Client: The target is a glutaredoxin from Gammaproteobacteria, and the site is a patch of its helical surface. The binder is a nanobody.

Target sequence: MITEPMTMANEETLILYLRNGCGYCHYVQDAIRKLGLTVEERNIWEDPAFEEELMSVTGRRVVPVLRAIDNEGASRWIPESRDIIEYLVSHHSAD

Starting nanobody: QVQLQESGGGLVQPGGSLRLSCAASGTLIEFFDMGWYRQAPGKERELVASIDHLGNIKYAESVEGRFTISRDNVKNTLYLQMNSLKPEDTAMYYCRDEHDGSWGQGTQVTVSS

The predicted pose of the binder on its target:
Amino acid sequence: MITEPMTMANEETLILYLRNGCGYCHYVQDAIRKLGLTVEERNIWEDPAFEEELMSVTGRRVVPVLRAIDNEGASRWIPESRDIIEYLVSHHSAD
Amino acid sequence: QVQLQESGGGLVQPGGSLRLSCAASGTLIEFFDMGWYRQAPGKERELVASIDHLGNIKYAESVEGRFTISRDNVKNTLYLQMNSLKPEDTAMYYCRDEHDGSWGQGTQVTVSS
Repeated sequence: MITEPMTMANEETLILYLRNGCGYCHYVQDAIRKLGLTVEERNIWEDPAFEEELMSVTGRRVVPVLRAIDNEGASRWIPESRDIIEYLVSHHSAD
Repeated sequence: QVQLQESGGGLVQPGGSLRLSCAASGTLIEFFDMGWYRQAPGKERELVASIDHLGNIKYAESVEGRFTISRDNVKNTLYLQMNSLKPEDTAMYYCRDEHDGSWGQGTQVTVSS
């Protein structure tokens, strides 16, 4: 019998809010690469609409922040590099 | 809340070996920069060995060729294999998560004839 991974997050769309020169963002980007994931990047210094979006949700211009959008269009917003990496590993890594 | 617990220290004769362990929780050590530090009586705490989140390893000159840093990502545990121990290696050894600066409690290594 072959046991399938028990992650529901494989169906999510992932967006990473970041900026230039952000060391904590680099930890997340390197983790994404290590995990082989596809994640859209939104640079808040390159497009003010991304910064406004982040401000409207989190109340701060602090990056990195991961946005996970489920197949029904609902968003989970996850700040902090450590929490983001834990989310990615638990929801999007293959076992 | 990163928690780091060192173990494996003790008393050993010159030329002996010890393996230190650092069990981590609240972090995934595979994805973050980690290091071993030591502090001898009357001296400043100094870096002994590090492994970064990309897998690059550095050693202090005084331990290169004798000590080996490694990690087990399944057990989420950092190791320091210490061979050919010298009296000048006597110190309290600390594990550190370099991402947020968390320290373990330390484990004593004493090399004495």

How do the two meet?

Consultant: The structures and outcomes here are all computed, so experiments might show something different. Numbering runs sequentially along each chain, not by an antibody scheme.

In the binder's CDR1, Phe31 and Phe32 lie against a largely nonpolar surface that includes target Tyr27, Ala31, Ile85 and Val89. CDR2 meets target Asp30, and CDR3 reaches target Tyr24. Target Lys34 lies beside binder Glu30, while target Arg82 forms salt bridges with binder Asp97 and Asp100. Each variant is compared with the reference, meaning the best design so far.

Client: Following L54I, how does the binder compare with the starting design?

Consultant: It is predicted to bind comparably. Leu54 in CDR2 rests against target Asp30, and isoleucine does the same, although binder Leu28 loses its contact with target Glu86. A similarly sized aliphatic side chain seems to serve equally well. The reference stays as it is.

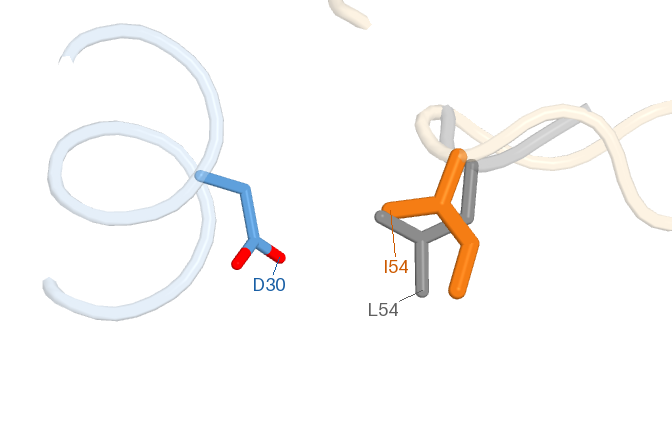
L54I beside target Asp30, with the old side chain in gray, the new one in orange and the target's residues in blue. Here and below, any dashes link polar atoms that lie close in one sampled model; the text follows the consensus of the predictions, so the two can differ.

Client: Does N56R leave binding increased, decreased or unchanged?

Consultant: Essentially unchanged, by prediction. Neither asparagine nor arginine at this CDR2 position keeps up a contact with the target, so the added positive charge probably has nothing to act on. Asn56 stays.

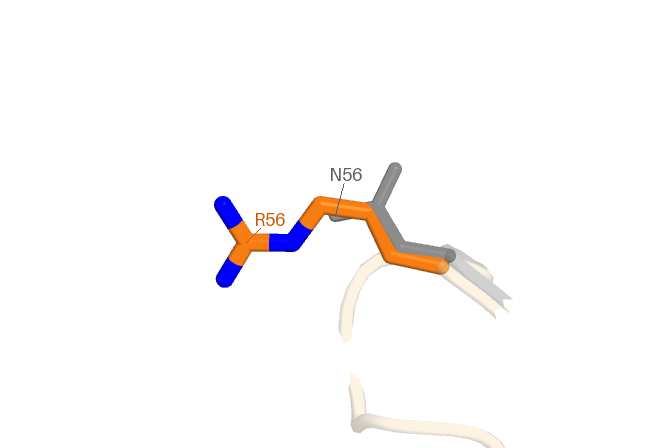
N56R, with no target residue near enough to be drawn.

Client: Is the E30I variant a stronger or weaker binder than the reference?

Consultant: Far weaker, the prediction says. Binder Glu30 lies against target Lys34 and shares a backbone hydrogen bond with it. With isoleucine, the nanobody cannot be placed reliably on the target, so there are no new contacts to inspect. An acidic side chain plausibly suits the neighboring lysine much better than a hydrocarbon does.

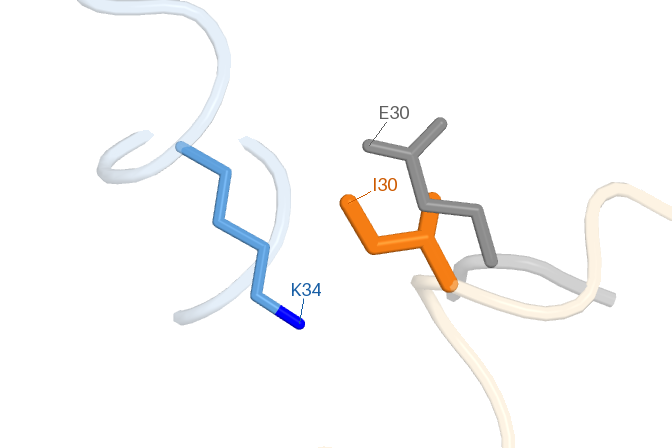
E30I next to target Lys34.

Client: Does L54Y weaken or strengthen the binder's grip?

Consultant: It weakens the predicted grip. Tyrosine sits against target Asp30 just as leucine does, so the contacts do not explain the loss. Since isoleucine is tolerated, one possibility is that a large aromatic ring fits this spot less comfortably. Leu54 is kept.

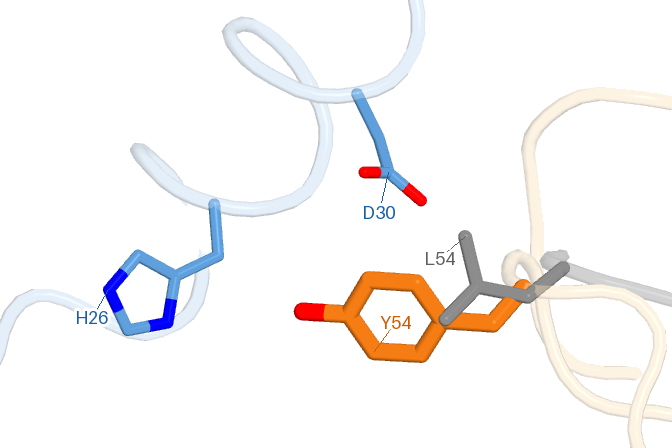
L54Y with target His26 and Asp30.

Client: How does binding compare with the reference after F32L?

Consultant: It is expected to be much worse. Binder Phe32 fits among target Tyr27, Arg82 and Ile85, linking stretches that are far apart in the target's sequence. The leucine variant has no dependable bound arrangement. Leucine is still hydrophobic, which suggests that the size and flat face of the ring matter too.

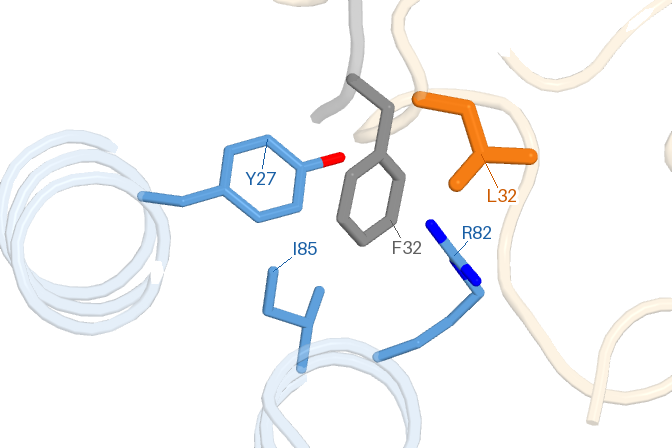
F32L among target Tyr27, Arg82 and Ile85.

Client: How would you classify the effect of H53F on binding?

Consultant: As a large predicted decrease. His53 in CDR2 touches target Tyr27 and Asp30, hydrogen-bonds to that aspartate, and has a backbone hydrogen bond with target Lys34. With phenylalanine, the binder's position becomes uncertain. The new ring has no nitrogen to donate a hydrogen bond, so it would probably leave the target's carboxylate against a nonpolar surface.

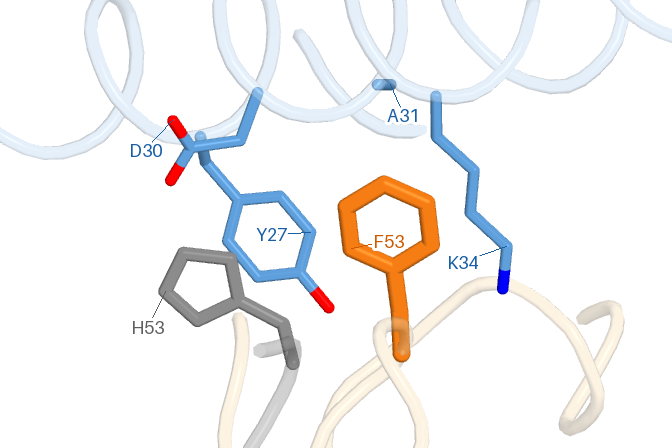
H53F with target Tyr27, Asp30, Ala31 and Lys34.

Client: Does F31L make a stronger or weaker binder?

Consultant: A much weaker one, as modelled. Binder Phe31 nestles against target Ala31, Lys34, Ile85 and Val89, a good setting for a hydrophobic group, since even lysine has a long hydrocarbon stem. No convincing complex emerges with leucine, which may be too small or the wrong shape to span that surface.

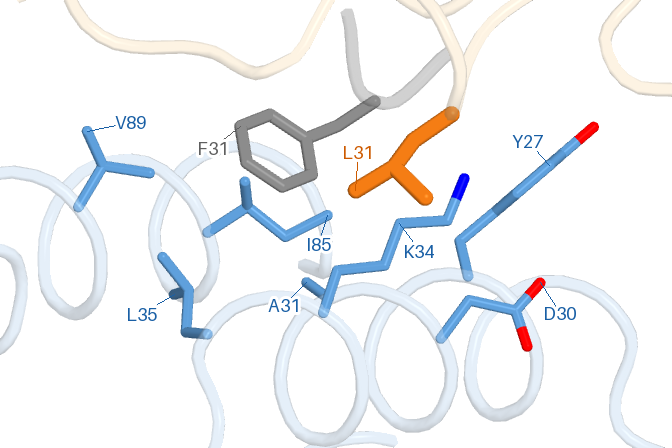
F31L surrounded by target Tyr27, Asp30, Ala31, Lys34, Leu35, Ile85 and Val89.

Client: And does F31D tighten or loosen the grip?

Consultant: It is predicted to loosen it greatly. No trustworthy arrangement replaces the one built around the phenyl ring. Aspartate could in principle pair with target Lys34, but it would also put a short, charged group against target Ala31, Ile85 and Val89. Lost packing and the cost of taking a charge out of water are likely reasons.

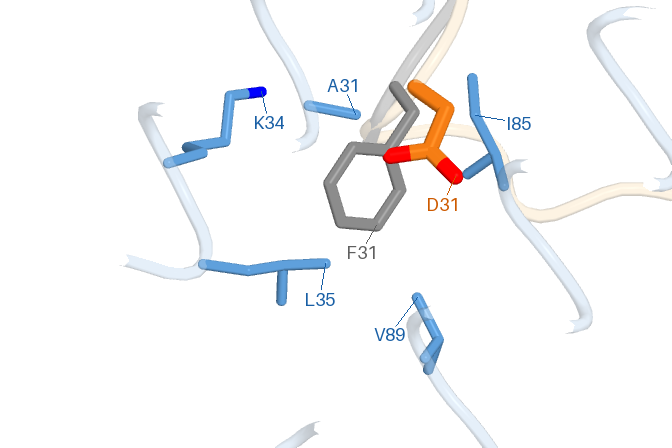
F31D laid onto the reference's pose, with target Ala31, Lys34, Leu35, Ile85 and Val89.

Client: With E30L, how does the binder measure up to the reference?

Consultant: Its computed binding is far worse. Glutamate lies along target Lys34, whereas leucine, like isoleucine, leaves the whole docking in doubt. The two branch at different carbons yet fare alike, so the trouble seems to be the exchange of a carboxylate for hydrocarbon.

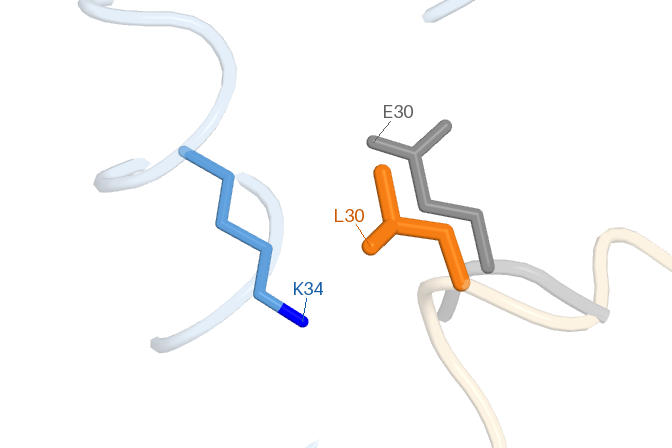
E30L next to target Lys34.

Client: Is binding increased, decreased or unchanged by F32H?

Consultant: Sharply decreased, according to the prediction. Phenylalanine's packing with target Tyr27, Arg82 and Ile85 gives way to a complex too uncertain to interpret. Histidine is flat and aromatic, but smaller and more polar. Taken with F32L, this suggests that the position needs a ring that is both large and hydrophobic.

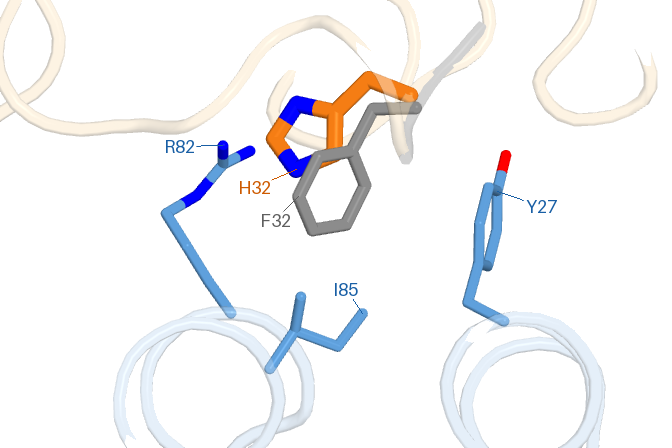
F32H laid onto the reference's pose, with target Tyr27, Arg82 and Ile85.

Client: Is the G26D variant stronger or weaker?

Consultant: Neither, as it is predicted to be about on par. Gly26 in CDR1 only grazes target Arg82 and Glu86, and aspartate does no more than that. It forms no salt bridge with the arginine, apparently sitting too far out on the rim. The mutation is not carried forward.

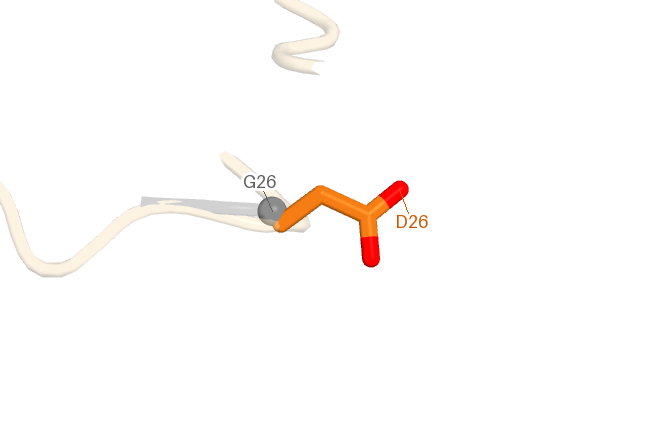
G26D, with no target residue close enough to be shown.

Client: What does G26Q do to the grip?

Consultant: The modelled grip is essentially unchanged. The longer glutamine does settle against target Arg82. Elsewhere, binder His99 loses its hydrogen bond to that arginine, and binder Arg71 is no longer close to the like charge of target Lys34. These changes may offset one another, or each may matter little. The starting design remains the reference.

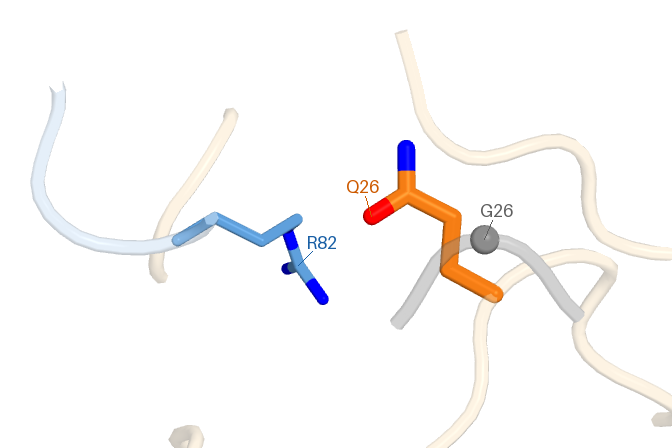
G26Q beside target Arg82.

Client: Following H99F, how does the binder compare?

Consultant: It is predicted to bind better, and it becomes the new reference. His99 in CDR3 lies against target Tyr24 and Tyr27 and hydrogen-bonds to target Ser81 and Arg82. Phenylalanine keeps the tyrosine contacts and gives up the hydrogen bonds. A nonpolar side chain seems to suit those rings better, and hydrogen bonds at an interface often do little more than replace bonds to water.

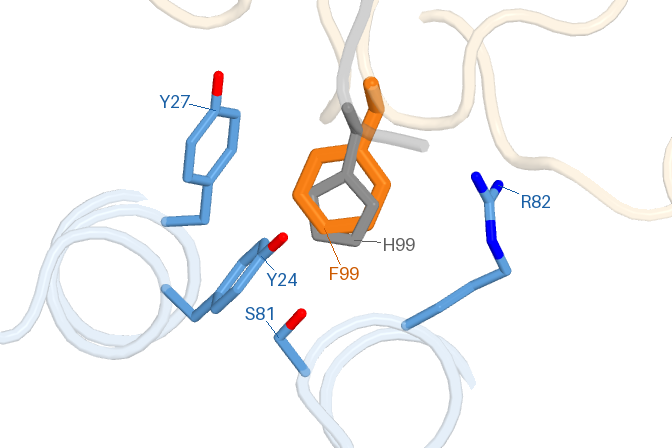
H99F with target Tyr24, Tyr27, Ser81 and Arg82.

Client: On that new reference, how would you classify the effect of F99V?

Consultant: Predicted binding is increased. Valine touches target Tyr24 and Tyr27 as phenylalanine does. In addition, binder Glu30 gains a salt bridge with target Lys34, and binder Asp100 gains a hydrogen bond to target Tyr24. A ring is evidently unnecessary here, and the compact side chain may let the loops settle more favorably. The Val99 design is now the reference.

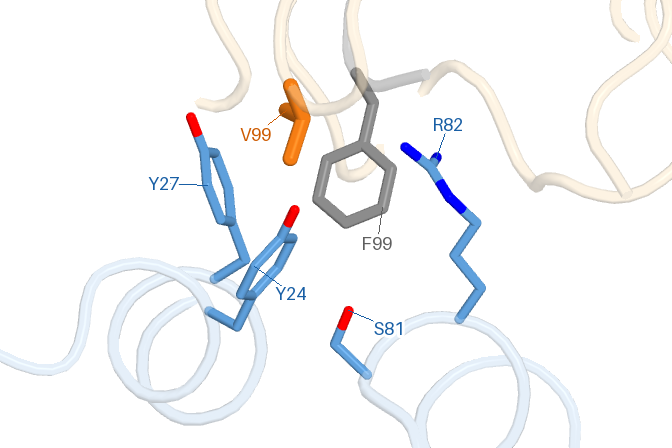
F99V with target Tyr24, Tyr27, Ser81 and Arg82.

Client: Does adding G26L give a stronger or weaker binder?

Consultant: A far weaker one, by prediction. Glycine only brushes target Arg82, while leucine presses against it. Binder Thr27 loses its hydrogen bond to that arginine, and binder Glu30 loses both its packing and its salt bridge with target Lys34. A bulky hydrophobic group may displace CDR1 in a way that polar aspartate and glutamine do not, though those variants carry His99, so the comparison is imperfect. Gly26 stays.

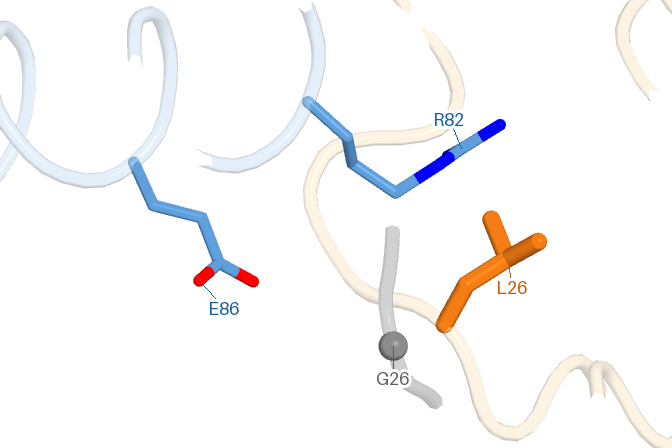
G26L near target Arg82 and Glu86.

Client: Does E30D weaken or strengthen the hold on the target?

Consultant: Neither, the expected hold is about the same. The binder's new aspartate keeps the backbone hydrogen bond and salt bridge with target Lys34 but lacks glutamate's packing against it. Binder Leu28 also picks up a contact with target Ile85. Set beside E30I and E30L, this suggests that charge matters more than length. The reference keeps Glu30.

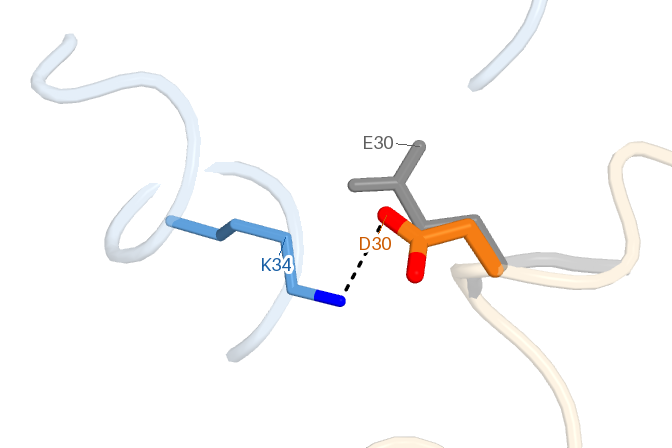
E30D next to target Lys34.

Client: How does the F31I variant compare with the reference?

Consultant: It is predicted to bind far worse. Where phenylalanine covers target Ala31, Lys34, Ile85 and Val89, isoleucine yields no well-defined binding mode, even with Val99 present. As with leucine, hydrophobicity alone appears insufficient without the ring's reach and shape.

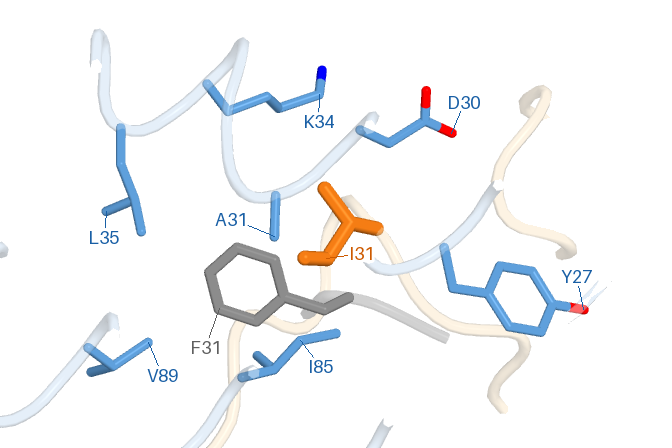
F31I surrounded by target Tyr27, Asp30, Ala31, Lys34, Leu35, Ile85 and Val89.

Client: Does D100F increase binding, decrease it or leave it unchanged?

Consultant: Computed binding is about unchanged. Binder Asp100 has a hydrogen bond to target Tyr24 and a salt bridge with target Arg82, and phenylalanine instead lies against both residues. That arginine also loses its hydrogen bond with binder Thr27 and its salt bridge with binder Asp97. The new packing may compensate for the lost polar contacts, but it brings no clear gain, so Asp100 is retained.

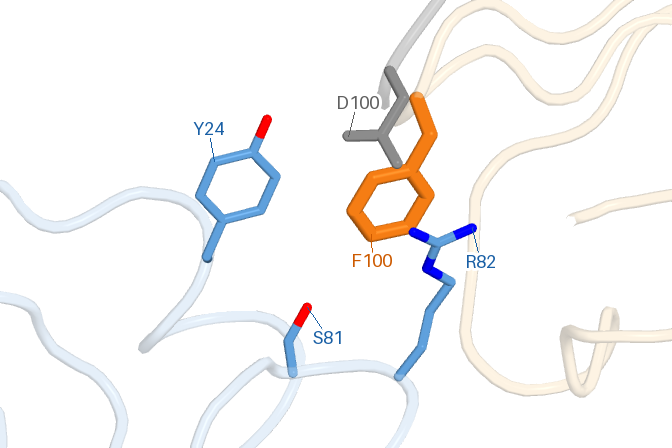
D100F with target Tyr24, Ser81 and Arg82.

Client: Which design comes out best overall?

Consultant: The one carrying H99V, reached through H99F and then F99V. That is its only difference from the starting nanobody, yet it is predicted to bind far better, and its interface is modelled with confidence.

Final sequence: QVQLQESGGGLVQPGGSLRLSCAASGTLIEFFDMGWYRQAPGKERELVASIDHLGNIKYAESVEGRFTISRDNVKNTLYLQMNSLKPEDTAMYYCRDEVDGSWGQGTQVTVSS

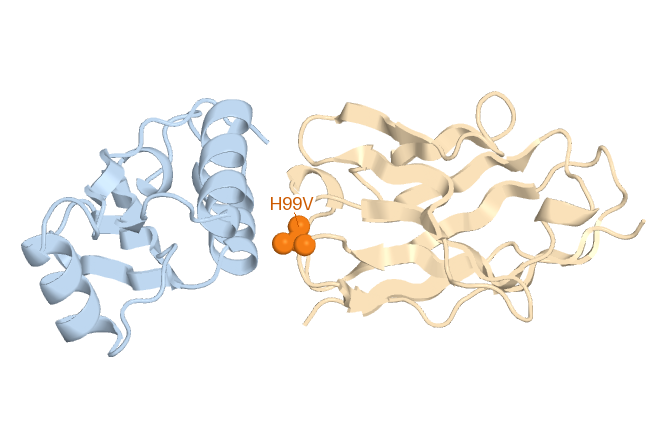
The whole final complex, with the target in pale blue, the binder in pale orange and the Val99 side chain as orange spheres.

Client: So what does this target want from a binder?

Consultant: The predictions favor phenylalanine at binder positions 31 and 32, covering the surface around target Tyr27, Ala31, Ile85 and Val89. Alongside, they favor an acidic residue at binder position 30 to face target Lys34, and histidine at 53 to hydrogen-bond with target Asp30. At binder position 99 they favor a nonpolar side chain against target Tyr24 and Tyr27, with compact valine ahead of phenylalanine.

There is more latitude elsewhere on the binder: leucine or isoleucine at 54, asparagine or arginine at 56, and aspartate or phenylalanine at 100. Binder Thr27 and Asp97 engage target Arg82, and binder Asp33 hydrogen-bonds to target Tyr27, but no variant tests them directly.

The predictions argue against aliphatic or polar replacements for the binder's Phe31 and Phe32, hydrocarbon side chains at 30, phenylalanine at 53, tyrosine at 54 and leucine at 26. Trading a polar side chain for a nonpolar one is favored at position 99, against the target's tyrosines, and strongly disfavored at 30 and 53, where the binder meets charged partners.